# Designing a minibinder against Mycoplasma dephospho-CoA kinase

A phenylalanine stands out at this site on Mycoplasma dephospho-CoA kinase, set among leucines and isoleucines in a helical patch rimmed by lysines and arginines. All structures and binding outcomes described here were computed, and none was measured.

Target: MVYKMIIGIYGKIGSGKTYISNKFINFHPEFKIINADDVSKKMLENQEIKSKLFEIDNNIIRDDKVDKKYLRKTLFTNKKLKQQVDSLLWPLISKQIQKEIKNNPNTNYIIEAALLFELNLTNLDLIVKVKSSLLKSIFRVLKRDKTNIRDILRIRRSQNKSIKRKKPDLAISDFYQLEFYIQKNRLLE

Starting 94-residue binder: DDLDEELDDEFEEFLENMSDRQLETFFRLLFDLYDNGDDLDNAEPFFFDFSGSALEFIRRLLYNPEYRRAIRSRVRWARRVDEEEDDDDDDDDR

In silico complex, binder last:
Amino acid sequence: MVYKMIIGIYGKIGSGKTYISNKFINFHPEFKIINADDVSKKMLENQEIKSKLFEIDNNIIRDDKVDKKYLRKTLFTNKKLKQQVDSLLWPLISKQIQKEIKNNPNTNYIIEAALLFELNLTNLDLIVKVKSSLLKSIFRVLKRDKTNIRDILRIRRSQNKSIKRKKPDLAISDFYQLEFYIQKNRLLE
Amino acid sequence: DDLDEELDDEFEEFLENMSDRQLETFFRLLFDLYDNGDDLDNAEPFFFDFSGSALEFIRRLLYNPEYRRAIRSRVRWARRVDEEEDDDDDDDDR
Repeated sequence: MVYKMIIGIYGKIGSGKTYISNKFINFHPEFKIINADDVSKKMLENQEIKSKLFEIDNNIIRDDKVDKKYLRKTLFTNKKLKQQVDSLLWPLISKQIQKEIKNNPNTNYIIEAALLFELNLTNLDLIVKVKSSLLKSIFRVLKRDKTNIRDILRIRRSQNKSIKRKKPDLAISDFYQLEFYIQKNRLLE
Repeated sequence: DDLDEELDDEFEEFLENMSDRQLETFFRLLFDLYDNGDDLDNAEPFFFDFSGSALEFIRRLLYNPEYRRAIRSRVRWARRVDEEEDDDDDDDDR
């Protein structure tokens, strides 16, 4: 009897969780990745969801598309709007992820999400935190010149509210710590 | 480990209390100091912009040998960022 494994991987901005997830499936090709950000991006193309976002704030929708730049800026600066959007989207993202898992009962998954605990998943076999280096995140931004240090600090503070008091099964700084843990505990045999 | 996270939390709180100009100046100083051979003479003008617990934290970062070693290790690690590493786009909403 083959036992399905579902691993949640989370971490703050710049932690490298997608790199870890991609490297994991290279070593374990029977796993598929569900990236909550990708699920969210697809949902923002849905007309019913766009209509609900429009009811929250007309400016979120421009030319029948989500104005992602406006939405991002507004979520940083308007807590009430953030709460309304989060209350709409997180349950829908969670429902879509749970539907994929249910429809594929023999598939192993990596669930990758910065705010994994907002998904309220009850079927995770292993919860992995990818440790976040503040300096590495800032150096990446300064090297790329894409955003400023202030915005990184704002994102990390927001993420910290969701995850700081949560306890993972394992906290890692690199892929081989995860692989060692799995082998030592015979989790995929 | 837990000590590294406590240092990062204290460091992050320190940075959050800076103005945008102070942040830019501090990171330029940090890069110069740890990239170019630990010449602390460049740090003294920066100290005039701070006082109290913030100044004490800066002095711990720059003049305590154990903190200097820890920060140098983090600077080296941070500069080894692979091009394949994720930029975590889903964090844009948070």

In the starting model, binder helix 1 lay against target Leu134 and Leu153, while helices 2 and 5 met Leu135 and that phenylalanine, Phe139. The binder's acidic tail reached target Lys17. Each mutant was made from the running best and compared with it.

## Helix 2 and the tail

D9S/S19N/R94I was predicted to bind less well than the starting design. Binder Arg94, at the tail's tip, had paired with target Asp86 and rested on Trp90, whereas Asp9 and Ser19 had made little or no contact. Isoleucine cannot form that salt bridge, but without a reliable pose the cause stayed uncertain.

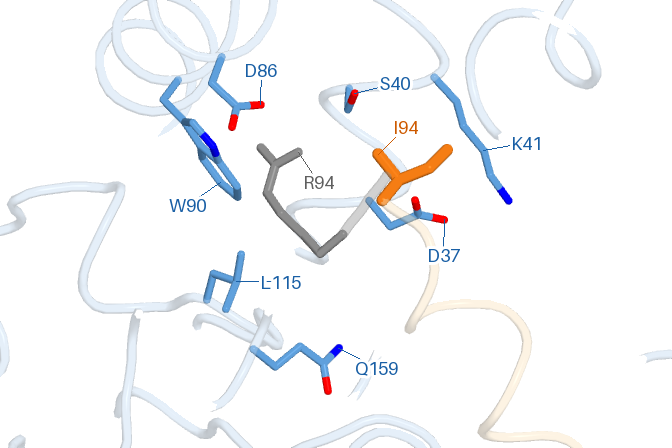
R94I overlaid on the earlier pose near target Asp86 and Trp90, with the old side chain gray, the new one orange and target residues blue. Each close-up shows one of several predicted models, with close polar atoms joined by dashes; the text goes by what most predictions agree on, which may be fewer bonds.

The computed verdict on F31A/R94D was reduced binding. Alanine removed the helix 2 ring that had covered target Phe139 and Leu142, and aspartate reversed the charge facing target Asp86. Either could have hurt, though the mutant could not be placed with confidence.

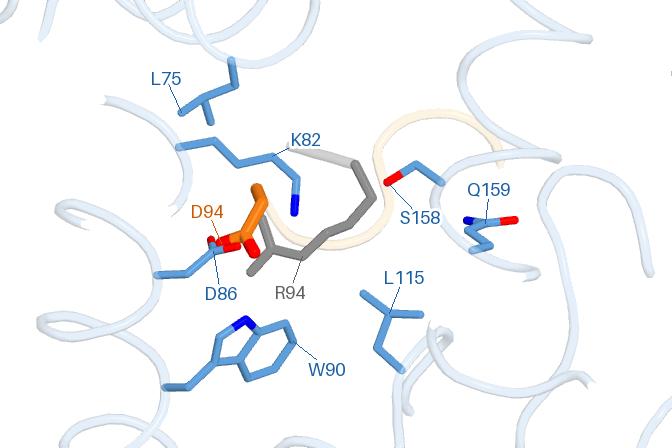
R94D overlaid on the earlier pose near target Lys82, Asp86 and Trp90.

Mutant F27Y/L30F was predicted to lower affinity. Binder Phe27 had nestled among target Leu135, Ile138, Phe139, Leu142 and Ile149, where a hydroxyl would probably be costly to bury. Binder Leu30 had only grazed Leu135. No dependable pose emerged to show how either new ring sat.

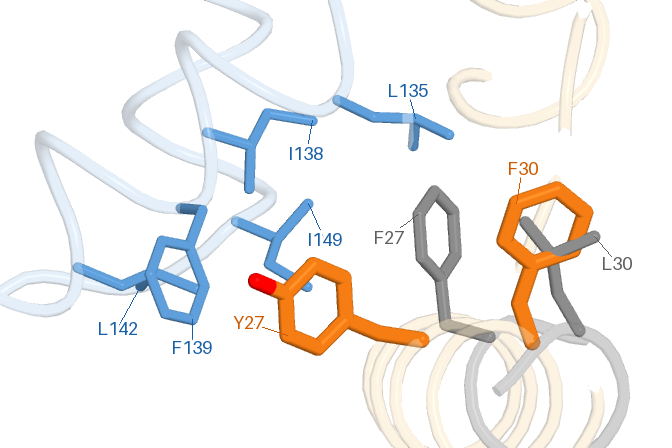
F27Y/L30F beside target Leu135, Ile138, Phe139, Leu142 and Ile149.

With D86S/D90Y, modelled binding became neither tighter nor weaker. In a shifted pose, binder Ser86 hydrogen-bonded to target Arg144, and binder Tyr90 lay against target Ile13 and Lys146. The original tail aspartates had hardly touched the target, yet the added contacts brought no net benefit, and the starting design stayed.

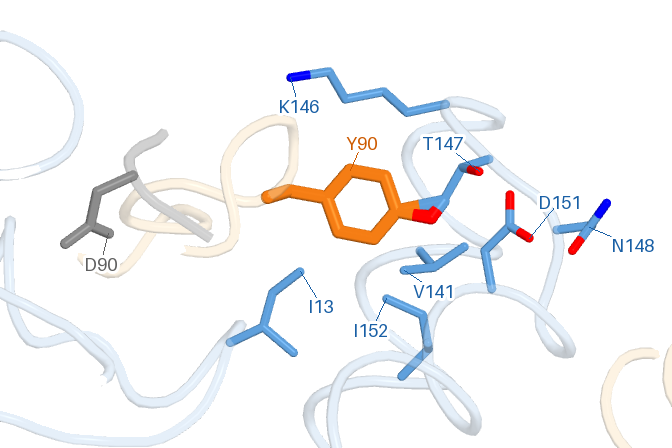
D90Y near target Ile13 and Lys146, with the old binder overlaid on the new pose.

Predicted affinity declined with F31M/D89Y. Methionine kept binder position 31 hydrophobic but gave up the ring against target Phe139, while Asp89 in the tail had lacked a steady partner. The lost ring was a plausible cause, although the mutant's pose was unresolved.

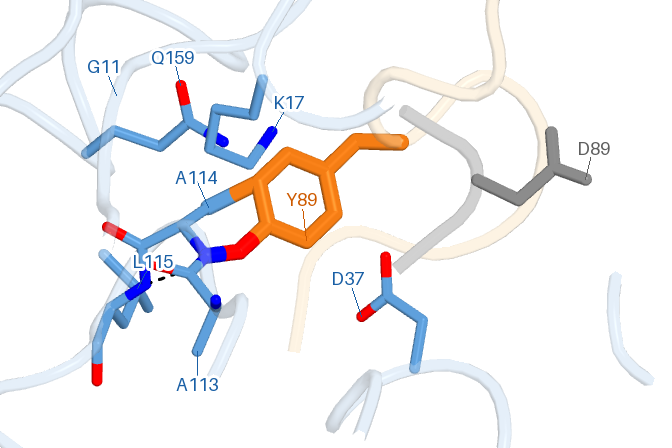
D89Y near target Lys17, Asp37 and Ala114.

## Helix 1 and target Leu153

For E12L/L15M, the computed verdict was improved binding. Binder Glu12 had touched target Leu134 and formed a salt bridge with Arg156. Leucine gave up the bridge and spanned target Leu134, Leu153 and Arg157, while binder Met15 kept its predecessor's contact with Leu153 and added Leu134.

As the pose shifted, binder Asp8 took over the pairing with target Arg156, and binder Phe26 reached target Leu135. The two replacements probably helped by covering more hydrophobic surface while the arginine still had a partner. Both were carried forward.

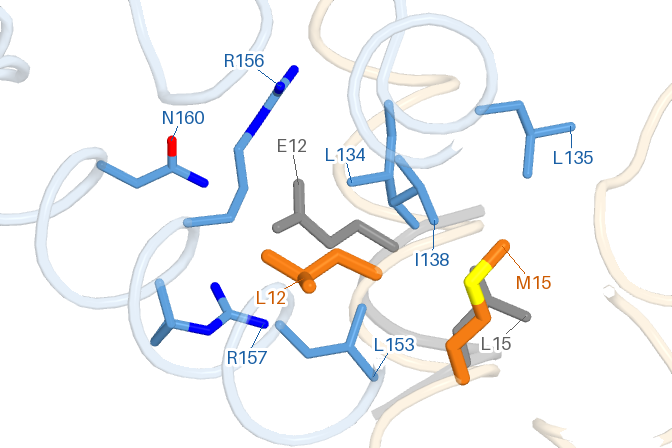
E12L/L15M against target Leu134, Leu153, Arg156 and Arg157.

Mutant F11M/E16L/R74N was predicted to enhance affinity. Binder Met11 touched target Leu134 and Leu135, where Phe11 had by then reached only Leu135. Binder Leu16 kept the backbone hydrogen bond to target Arg150 and traded a salt bridge with Arg157 for packing against Leu153 and Arg157, whose side chain has a nonpolar stalk.

Again the pose moved and a nearby acid, binder Glu13, picked up the bridge. Position 74 on helix 5 had no steady contact before or after. Broader nonpolar coverage seemed the likeliest explanation, and all three replacements joined the running best.

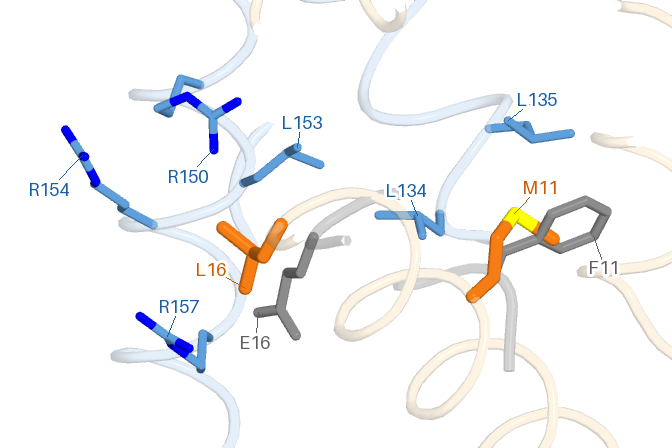
F11M/E16L against target Leu134, Leu135, Arg150, Leu153 and Arg157.

## Around target Phe139 and Lys143

Once L30K/D91P was introduced, modelled binding became far weaker. The pose shifted, but binder position 30 still lay against target Phe139, and position 91 still had no steady partner, so the contacts explained little. A charge beside the hydrophobic patch or a stiffened tail may have been responsible.

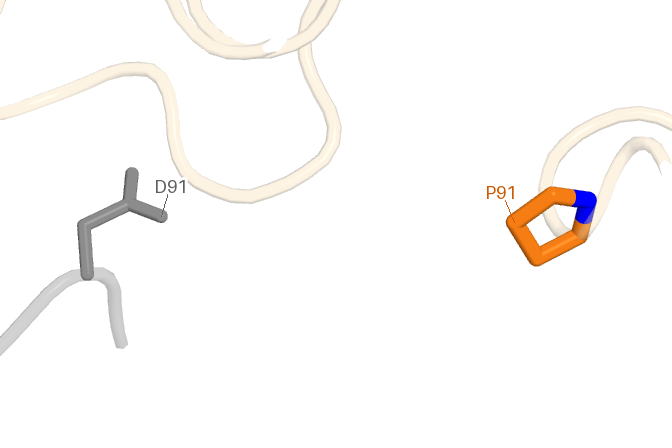
D91P with the old binder overlaid on the new pose and no target residue close enough to draw.

Predicted affinity improved greatly with E56A/V81L/D87L. Binder Leu81, in the loop after helix 5, and Leu87, on helix 6, both settled against target Lys143, where their predecessors had made no lasting contact. Lysine's methylene chain can suit a leucine. Binder position 56 on helix 4 stayed off the interface, while binder Ile71 gained contact with target Leu135. All three replacements were kept, with their individual shares unknown.

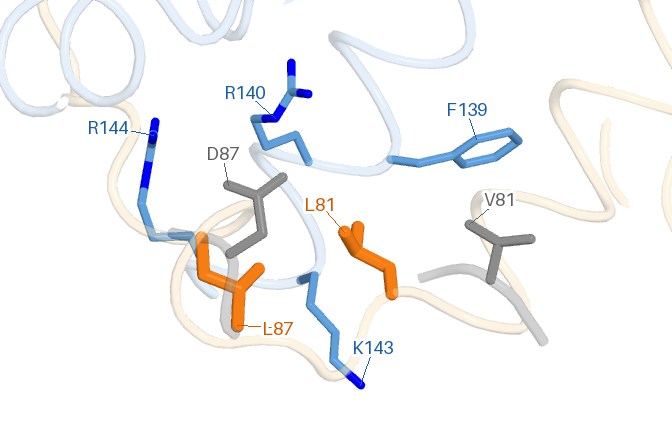
V81L/D87L near target Phe139, Arg140, Lys143 and Arg144, with the old binder overlaid on the new pose.

The computed verdict on D86R/L87E was essentially unchanged binding. Binder position 86 lost its backbone hydrogen bond to target Arg140, and position 87 left target Lys143. This suggested that neither helix 6 contact was essential. The running best stayed as it was.

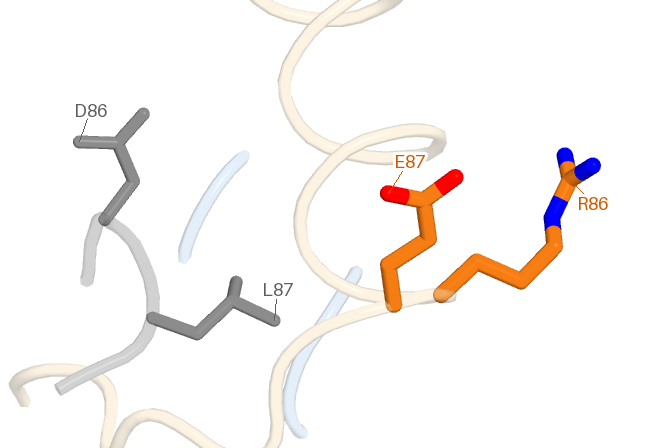
D86R/L87E with the old binder overlaid on the new pose and no target residue in range.

Mutant D2R/D9E/V75T was predicted to lower affinity sharply. Binder Asp2 had paired with target Lys136, and binder Asp9 with target Lys12 and Asn160; neither successor held a contact. Binder Glu5 also lost target Lys129. Closer packing of binder Thr75 against target Phe139 and new salt bridges elsewhere apparently could not offset these N-terminal losses.

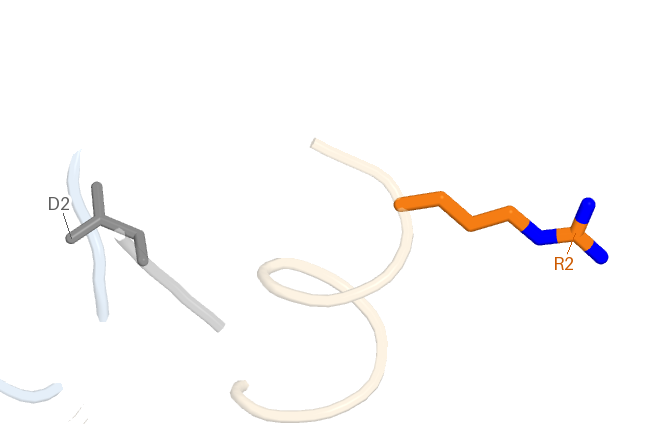
D2R with the old binder overlaid on the new pose and no target residue nearby.

With F31H/R94D, modelled binding became much weaker. The more polar histidine only brushed target Phe139, against which binder Phe31 had packed. At the tail's tip, aspartate lost arginine's contacts with target Leu75 and Asp86, and binder Ile71 also left target Leu135. Either replacement could have driven the decline.

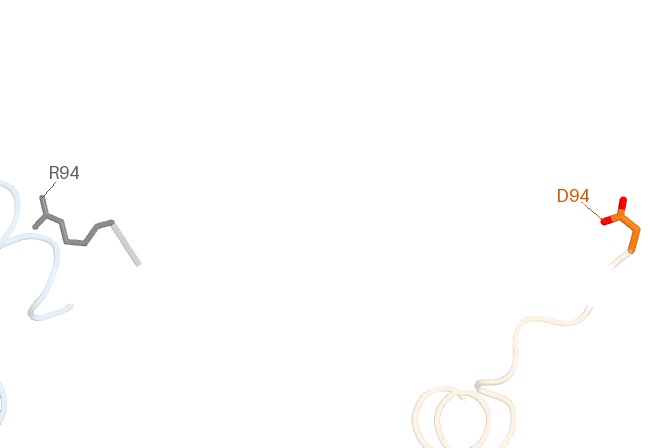
R94D with the old binder overlaid on the new pose and no target residue close enough to show.

Predicted affinity fell steeply with V75D/L87E/D91Q. Binder Asp75 lost valine's light touch on target Phe139, and binder Gln91 lost aspartate's bridge to target Arg144. Position 87 moved from target Lys143 to Thr18 and Tyr19, and binder Asp2 disengaged. Since L87E had been tolerated in another combination, suspicion fell more on the new charge on helix 5 or the lost bridge.

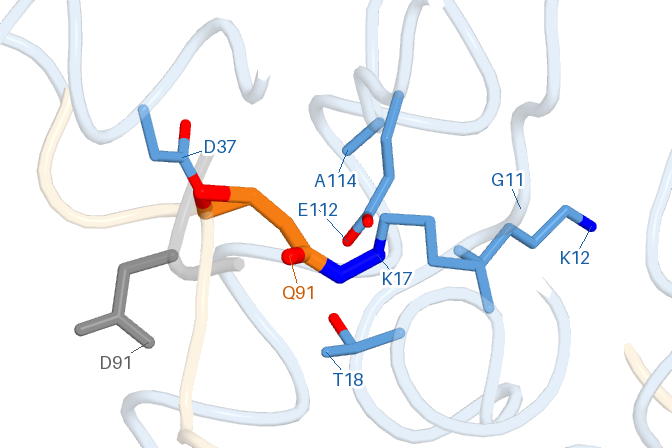
D91Q near target Lys12, Lys17 and Asp37, with the old binder overlaid on the new pose.

## Helix 1, helix 6 and their neighbours

For L16F/L81M, the computed verdict was greatly reduced binding. Binder Phe16 kept leucine's partners, target Arg150, Leu153, Arg154 and Arg157, while binder Met81 kept target Lys143 and added Arg140. Binder Ile71 lost target Leu135, but the contacts did not readily explain so large a drop.

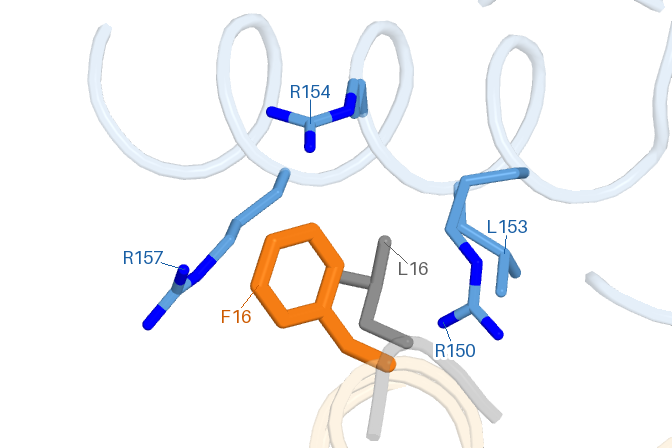
L16F against target Arg150, Leu153, Arg154 and Arg157.

Mutant D8Q/E85Q was predicted to weaken affinity markedly. On helix 1, Gln8 kept the hydrogen bond to the backbone of target Leu134 but no longer packed against it. On helix 6, Gln85 lost target Tyr19. Binder Asp2 and Ile71 also came away. Removing two negative charges may have been costly against such a basic surface.

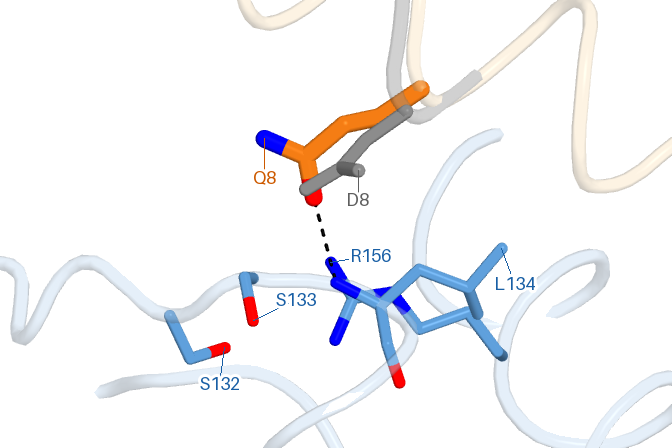
D8Q beside target Ser132, Ser133, Leu134 and Arg156.

Once S19T/L87V was introduced, modelled binding was about the same. Binder Thr19, in the loop after helix 1, skimmed target Arg150 as serine had. Binder Val87 left target Lys143 and only grazed Arg144, again suggesting that leucine was dispensable there. Neither replacement was kept.

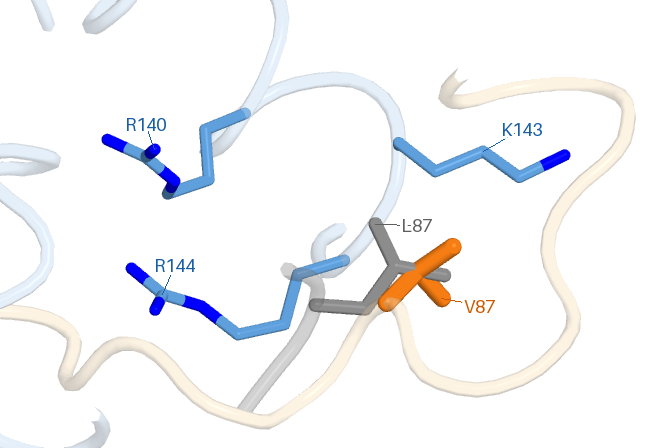
L87V near target Arg140, Lys143 and Arg144.

Predicted affinity dropped far below the running best with L16K/F27N/R94Y. Binder Lys16 lost all of leucine's contacts, perhaps repelled by the target's arginines. Binder Asn27 kept target Ile149 but lost Leu135, Ile138 and Phe139. The pose shifted, breaking the salt bridges of binder Asp2 and Glu5. Binder Tyr94 packed among target Leu75, Val85, Leu89 and Trp90 and hydrogen-bonded to target Asp86, which apparently could not compensate.

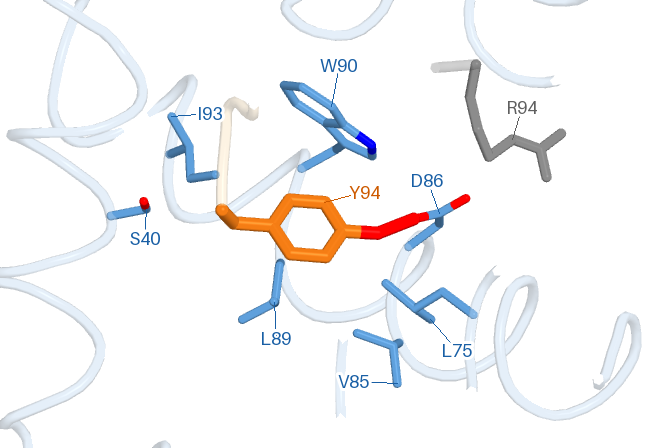
R94Y near target Leu75, Asp86, Leu89 and Trp90, with the old binder overlaid on the new pose.

## The whole interface

The overall best design carried F11M/E12L/L15M/E16L/E56A/R74N/V81L/D87L. It was predicted to bind far better than the start, with a confidently modelled interface.

Final sequence: DDLDEELDDEMLEFMLNMSDRQLETFFRLLFDLYDNGDDLDNAEPFFFDFSGSALAFIRRLLYNPEYRRAIRSNVRWARRLDEEEDLDDDDDDR

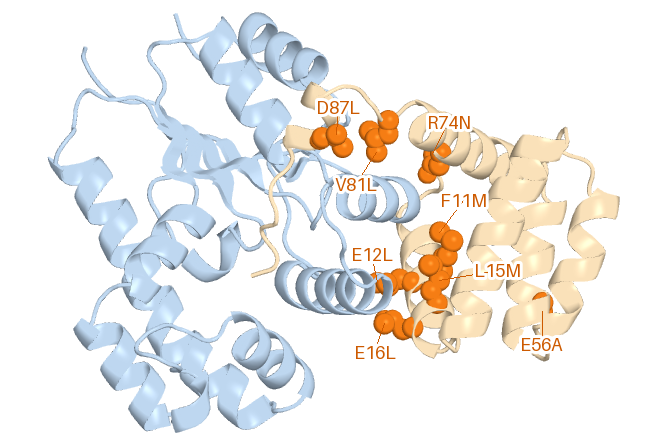
The final complex, with the target pale blue, the binder pale orange and side chains that differ from the start as orange spheres.

The predictions favored a hydrophobic centre with an acidic border. On binder helix 1, that meant methionine at 11 and 15 and leucine at 12 and 16, covering target Leu134, Leu135, Leu153 and the adjacent arginine stalks. On helix 2, it meant phenylalanine at 27 and 31 against target Phe139. Binder Leu81 lay against target Lys143, while positions 86 and 87 tolerated varied side chains.

Around the border, the favored design kept acids at binder positions 2, 5, 8, 9, 13 and 91, mostly paired with target lysines and arginines, and Arg94 opposite target Asp86. The predictions disfavored mutants that replaced binder Phe27 or Phe31, put lysine or phenylalanine at 16, placed charge at 30 or 75, or removed the N-terminal acids. Because the replacements always came in groups, these preferences for single positions remained inferences.